# Reading the interface between a minibinder and a staphylococcal acetyltransferase

The starting design is a 67-residue minibinder that rests one strand and two helices against a GNAT-family acetyltransferase from Staphylococcus.

Target sequence: MEIKVCRDAAVLARLNEAVHSLHAKAYPDIFKPFNYLDSLDFFQKLLEREEQYFYAVYQGDEAVGYIWFQIISLMETPFRYGMKSLYIHQLSIESNHRQQGHGHALMAFAEHFAEQHGCETVELDYWDKNLSAAFFYEKEGYENLRQYARKKL

Starting binder: RELDTPLARIYIEGDYLYIMTKDGKYYQRLSIKGDLIIELKHNKRLRSYLAESFGVSINNIEKVLKQ

Predicted starting complex, target first:
């Protein structure tokens, strides 16, 4: 498998379906169903931003997953130390290519990228009902820092 | 192009949006190249930081960008 920078919004939008649909199934009152054209527009705009990084994992000539991360530098405030971190926004592997080490390879790539850029940490969040994400990130050595809770009225 | 919130002043200078405490001692800056609002809508980590550190919402930033 090979990991390469991806600047193709169409490829990213296609690969986004797996992770988006998983969220929409788990939280149908929060996430709309996947829409390719909306996803394409989103990635086209996002690719114009600085310090946004998109890498795809390839099996042969086919992109089968991607990772989207950002280098985030947060300044010191009265309440918090400043910090530089790599924040993983999305990790998505096509359904028929899972369990083949692609997720681990993308995580290892992002962590190495973070080290090369002087980041102190790698951070992410995932939705509570996504049990496979929870298991995967725990296995990858991540510890949870906070919870996000909702009460419907 | 600026807005005063209860805890912070938000203004644009060059290619950056600045969020600064009223005493001027602490600040954060954000690039406005490309669509900053689309990033803020997806970037919960950054939104939480801005809210908790400066009392600044995505709506405050959107208002400044529209000026």

The binder's fourth strand follows the target from Ser73 to Pro78. Its first helix lies against target Phe42, Arg49, Trp68 and His89, while its second helix spans the target's Thr77 loop, Tyr87 and several charged residues. All structures and binding effects here come from computation, not experiment.

Each trial makes one or more swaps in the template, the best design so far, and is compared with it.

## The Thr77 loop and neighbouring contacts

Trial 1 swaps binder Tyr49 to Gln, which is expected to hurt. The tyrosine lies against target Leu74 and Thr77 and hydrogen-bonds to the Met75 backbone. The variant cannot be placed reliably, but glutamine probably lacks the reach and broad face to do both jobs.

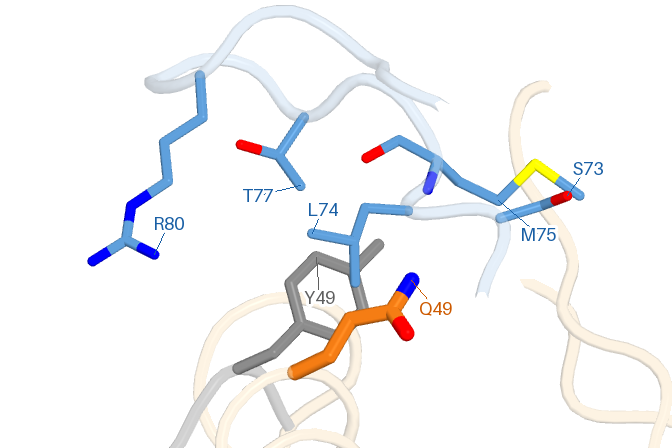
Tyr49 to Gln beside target Leu74, Met75 and Thr77, with the old side chain gray, the new one orange and the target residues blue. In every panel, a dashed line is a polar contact in that particular model; the text goes by what most predictions agree on, which may be fewer bonds.

Trial 2 changes binder Tyr26 to Asn, Gln28 to Tyr and Ser31 to Tyr, and is expected to hurt badly. In the template, Tyr26 covers target Glu76 through Pro78, Gln28 hydrogen-bonds to the backbone of target Ser73 and Met75, and Ser31 makes a backbone hydrogen bond with target Arg49. No dependable complex emerges, and no single swap can be blamed.

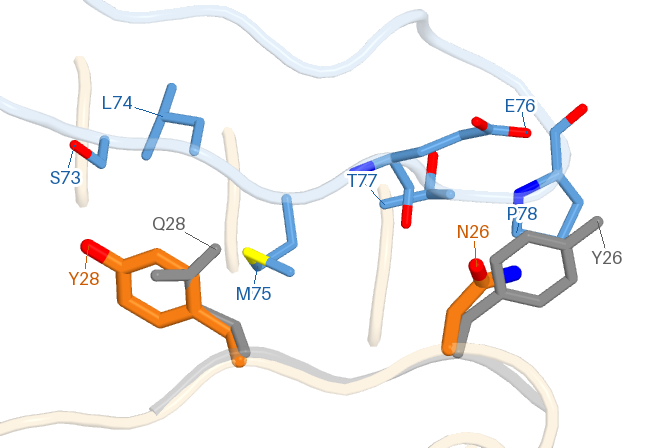
Gln28 to Tyr and Tyr26 to Asn, overlaid on the template's pose along target Ser73 to Pro78.

In trial 3, binder His42 to Gln joins Tyr49 to Gln, a pair expected to hurt severely. His42 sits among target Phe42, Trp68 and His89. The new arrangement is uncertain, but the setback exceeds trial 1's, suggesting that this ring matters too.

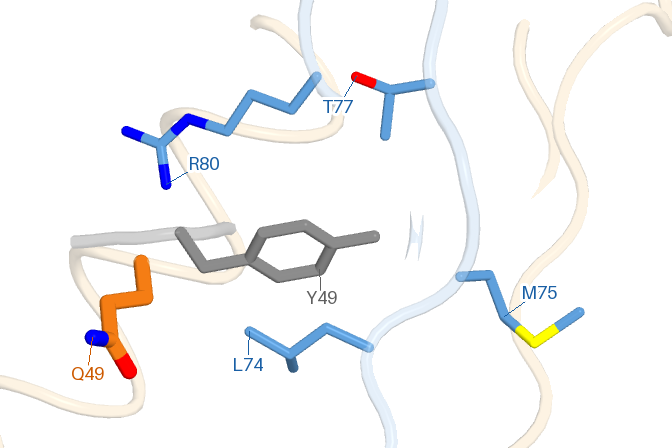
Tyr49 to Gln, superimposed on the template's pose near target Leu74, Met75 and Thr77.

Trial 4 changes only binder Tyr26 to Thr. It is expected to hurt greatly. Threonine is probably too short to replace a ring spread across target Glu76, Thr77 and Pro78, although its own contacts are unresolved.

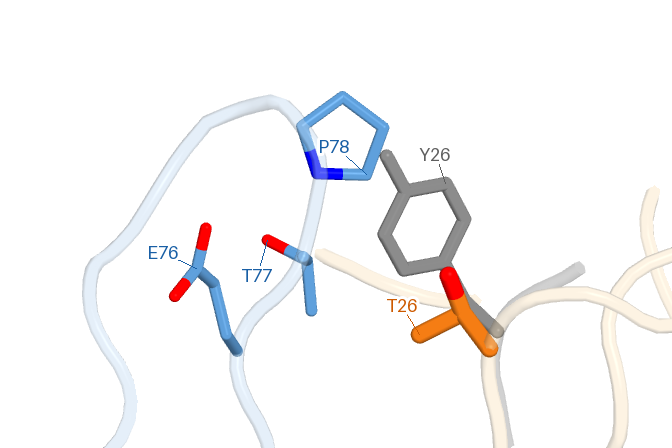
Tyr26 to Thr beside target Glu76, Thr77 and Pro78.

Binder Tyr26 to Thr and Ser31 to Leu, combined in trial 5, are expected to hurt. The ring against the target loop is again missing. The penalty is milder than in trial 4, so leucine, replacing a serine near target Arg49, may compensate somewhat, but no trustworthy structure shows how.

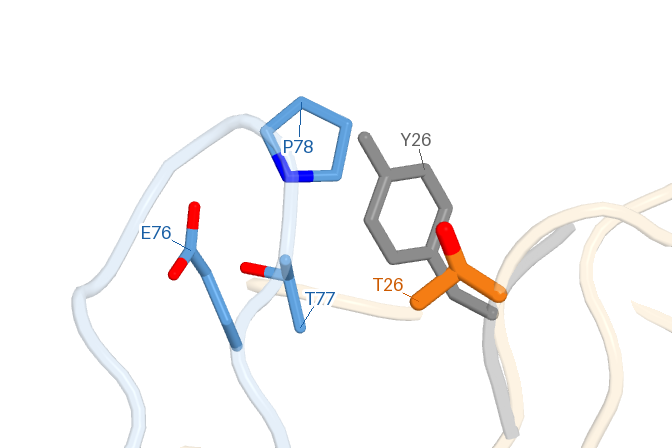
Tyr26 to Thr facing the target's Glu76 to Pro78 stretch.

## The aromatic patch around Trp68

Trial 6 swaps binder Glu39 to Ala, His42 to Gln and Tyr49 to Gln, which together are expected to hurt heavily. Besides removing two rings, it deletes a carboxylate that forms a salt bridge with target Arg49 and a hydrogen bond with target Gln70. The variant has no clear placement, and since trial 3 already fares very poorly, alanine's share is unknown.

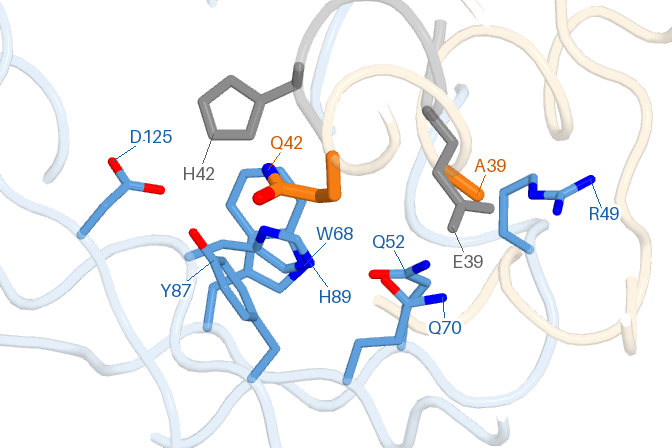
His42 to Gln and Glu39 to Ala, overlaid on the template's pose near target Arg49, Trp68, Gln70 and His89.

Trial 7 swaps binder His42 to Phe and Ser48 to Asp. The pair is expected to help, and the variant becomes the template. Phenylalanine keeps histidine's contacts with target Phe42, Trp68 and His89 and adds Leu46, so a more hydrophobic ring plausibly suits this patch. Asp48, like the serine, only grazes target Arg146, while binder Lys44 leaves target Asp125 for Tyr148. The contacts point toward phenylalanine, but neither swap is tested alone.

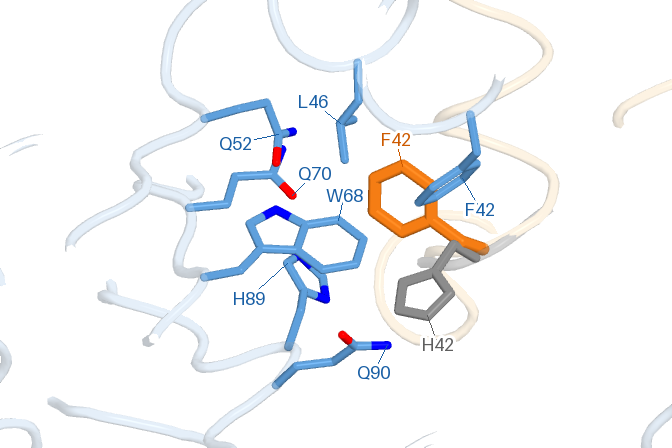
His42 to Phe among target Phe42, Leu46, Trp68 and His89.

In trial 8, binder Ile38 to Leu and Phe42 to Gln are expected to hurt. Leucine retains target Phe42 and Lys45 and also reaches Leu46. Glutamine still touches target Phe42 and Trp68, but loses Leu46 and trades packing against His89 for a backbone hydrogen bond. A polar amide in this largely nonpolar patch is the likelier cause.

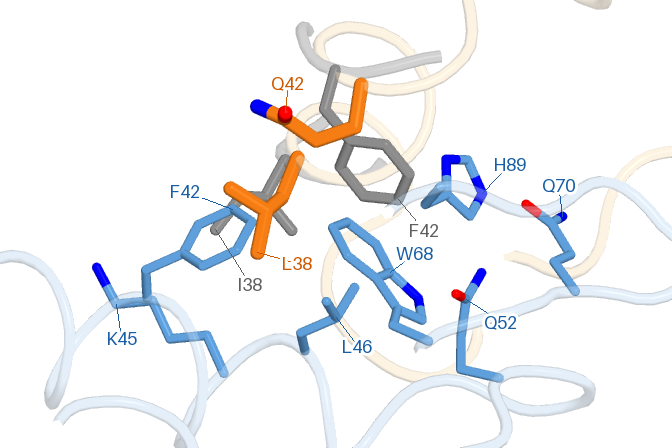
Phe42 to Gln and Ile38 to Leu near target Phe42, Lys45, Leu46 and Trp68.

Trial 9 pairs binder Ile19 to Val with Ile38 to Leu and is expected to help, so both carry forward. Leu38 again adds target Leu46, while neither residue at position 19 steadily touches the target. Elsewhere, binder Ser53 gains a hydrogen bond to target Thr77, and binder Tyr27 leaves target Met75. Credit cannot be divided, but the result strengthens the suspicion against glutamine in trial 8.

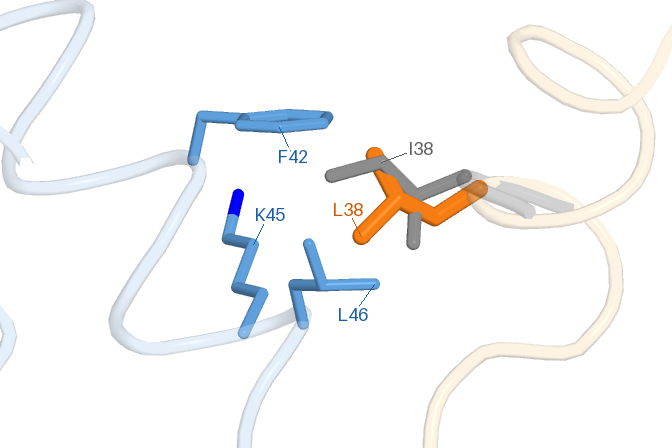
Ile38 to Leu against target Phe42, Lys45 and Leu46.

## An outlying strand and the contacts around Arg49

Trial 10, binder Asp4 to Glu, is expected to make little difference and is not kept. The charge is unchanged, and neither side chain makes lasting contact with the target.

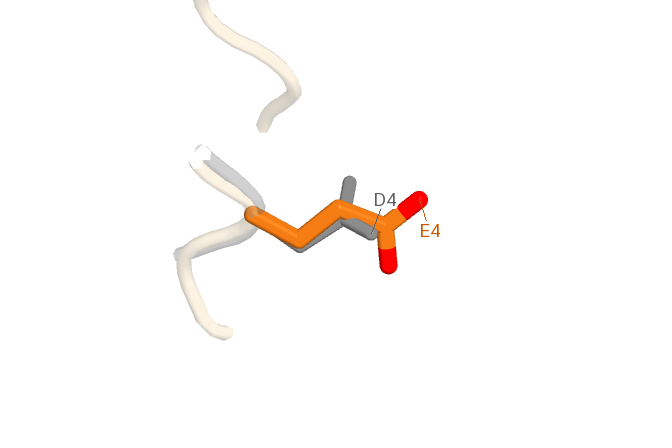
Asp4 to Glu, with no target residue near enough to draw.

Trial 11 changes binder Tyr26 to Thr, Leu36 to Gln and Glu39 to Tyr, a set expected to hurt sharply. Leu36 and Glu39 both lean on target Arg49, and tyrosine cannot replace glutamate's salt bridge. The new contacts are indeterminate, however, and trial 4 suggests that Thr26 alone could explain the damage.

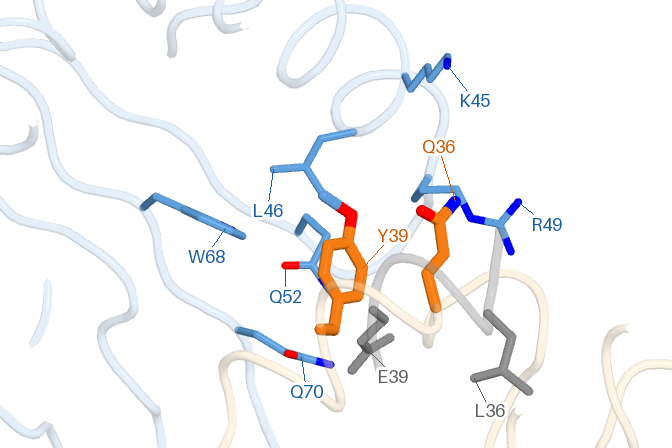
Glu39 to Tyr and Leu36 to Gln around target Leu46, Arg49 and Gln70.

Binder Gly34 to Ala and Arg45 to Gln make up trial 12, which is expected to hurt. Alanine presses on target Arg49, which glycine only brushes, and binder Asp35 gains a backbone hydrogen bond there, but binder Ser31, Lys33 and Leu36 lose hold of that arginine. Gln45 stays against target Ile72 and Tyr87 and avoids repulsion from Arg80, yet forfeits the salt bridge to Glu123. Either loss could be responsible.

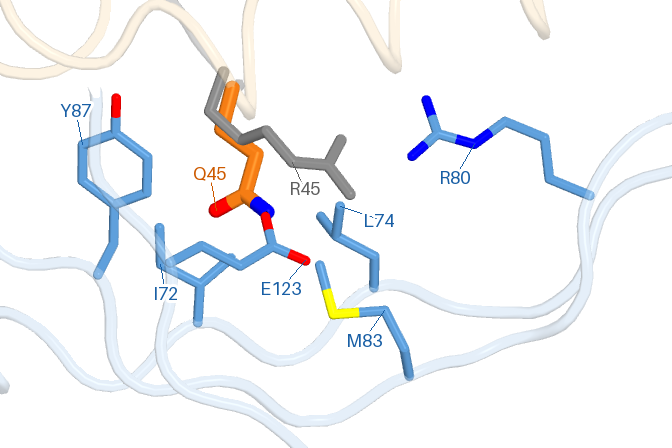
Arg45 to Gln among target Ile72, Arg80, Tyr87 and Glu123.

## From the Thr77 loop to Tyr87 and Asp125

Trial 13 swaps binder Tyr26 to Leu and Phe42 to His, and is expected to hurt badly. It removes the ring covering target Glu76 through Pro78 and restores a more polar one at the Trp68 patch. Both may contribute, though the complex is too uncertain to tell.

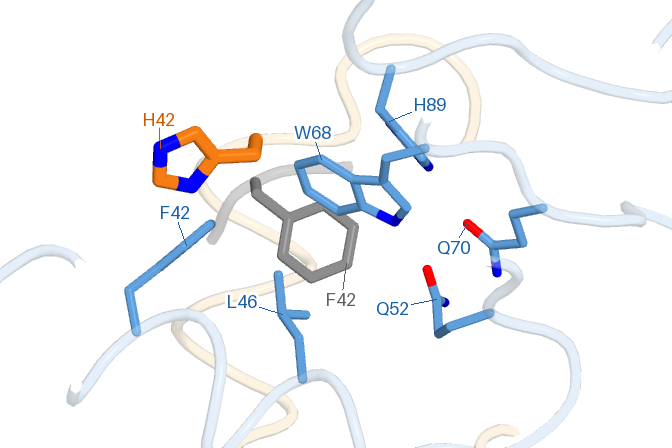
Phe42 to His near target Phe42, Leu46, Trp68 and His89.

In trial 14, binder Glu39 to Leu, Tyr49 to Gln and Ser53 to Asp are expected to hurt greatly. The swaps remove the charge paired with target Arg49 and alter two residues touching target Thr77. Gln49 is already suspect from trial 1, but with combined swaps and no reliable structure, the others cannot be judged.

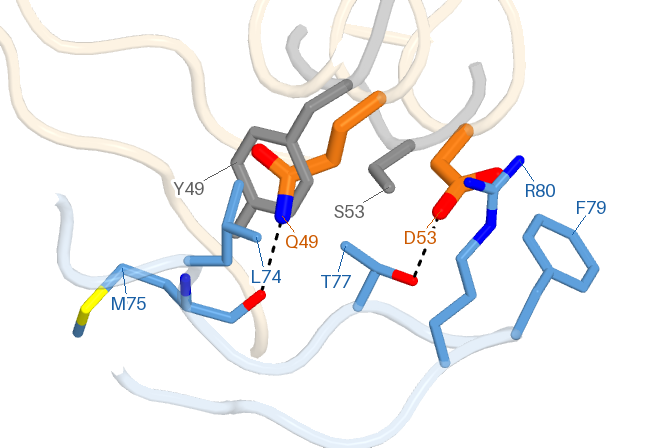
Ser53 to Asp and Tyr49 to Gln beside target Leu74, Thr77, Phe79 and Arg80.

Trial 15 changes binder Asp4 to Glu, Lys44 to Trp and Asn59 to Asp. These are expected to help, and all enter the template. Where lysine rests on target Tyr148, tryptophan hydrogen-bonds with Tyr87 and Asp125 and lies against Arg146. Binder Asp48 gains a salt bridge to target Arg80, while binder Arg45 and Glu52 lose contacts with target Tyr87 and Arg146, respectively. Positions 4 and 59 have no steady target partners, making tryptophan the probable, though unisolated, contributor.

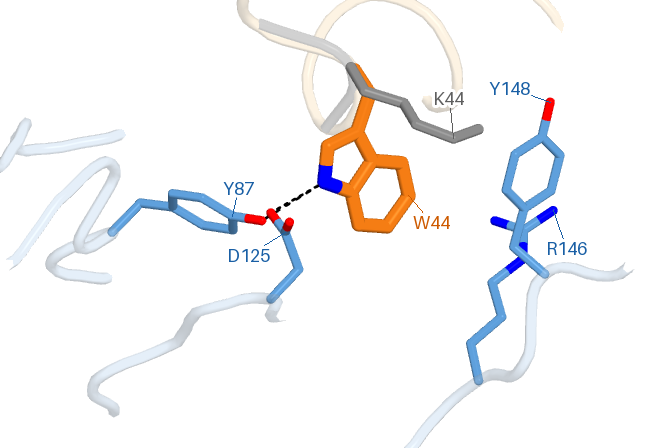
Lys44 to Trp among target Tyr87, Asp125, Arg146 and Tyr148.

Trial 16 swaps only binder Ser53 to Asp, which is expected to help and is kept. Aspartate preserves serine's hydrogen bond and packing with target Thr77, reaches Phe79 and Arg80, and forms a salt bridge with that arginine, apparently taking over from binder Asp48. Binder Phe42 and Tyr49 gain target Gln52 and Arg80, respectively, while binder Leu38 loses target Leu46. Trial 14 contains this same swap, so its companions there probably mask a useful change.

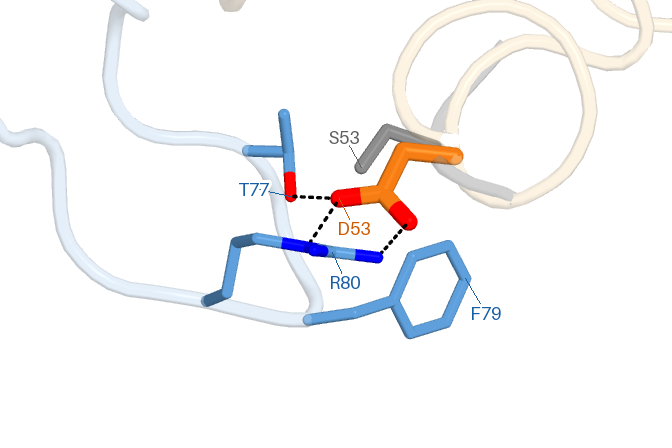
Ser53 to Asp beside target Thr77, Phe79 and Arg80.

## The whole interface

The best design comes from trial 16 and is predicted to bind far better than the start. It carries Glu4, Val19, Leu38, Phe42, Trp44, Asp48, Asp53 and Asp59.

Final binder: RELETPLARIYIEGDYLYVMTKDGKYYQRLSIKGDLILELKFNWRLRDYLAEDFGVSIDNIEKVLKQ

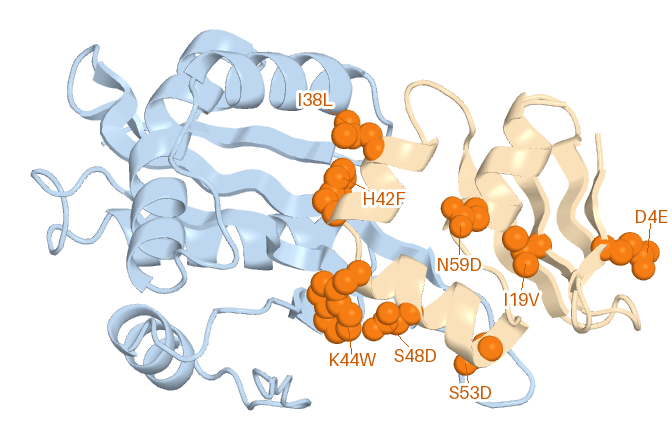
The final complex, with the target pale blue, the binder pale orange and side chains that differ from the start as orange spheres.

The predictions favor aromatic rings at three binder positions: tyrosines at 26 and 49 against the target's Thr77 loop, and phenylalanine at 42 in the Trp68 patch. They also favor aspartate at 53, facing target Arg80. Binder Leu38 and Trp44 look suitable, though their support comes only from combined swaps.

Around these anchors, the favored design keeps binder Gln28 bonded to the target backbone, Leu36 and Glu39 against target Arg49, and binder Arg45 paired with target Glu123, though none is tested alone. The predictions argue most clearly against replacing the anchoring rings with smaller polar side chains, and more tentatively against removing the charges at 39 and 45.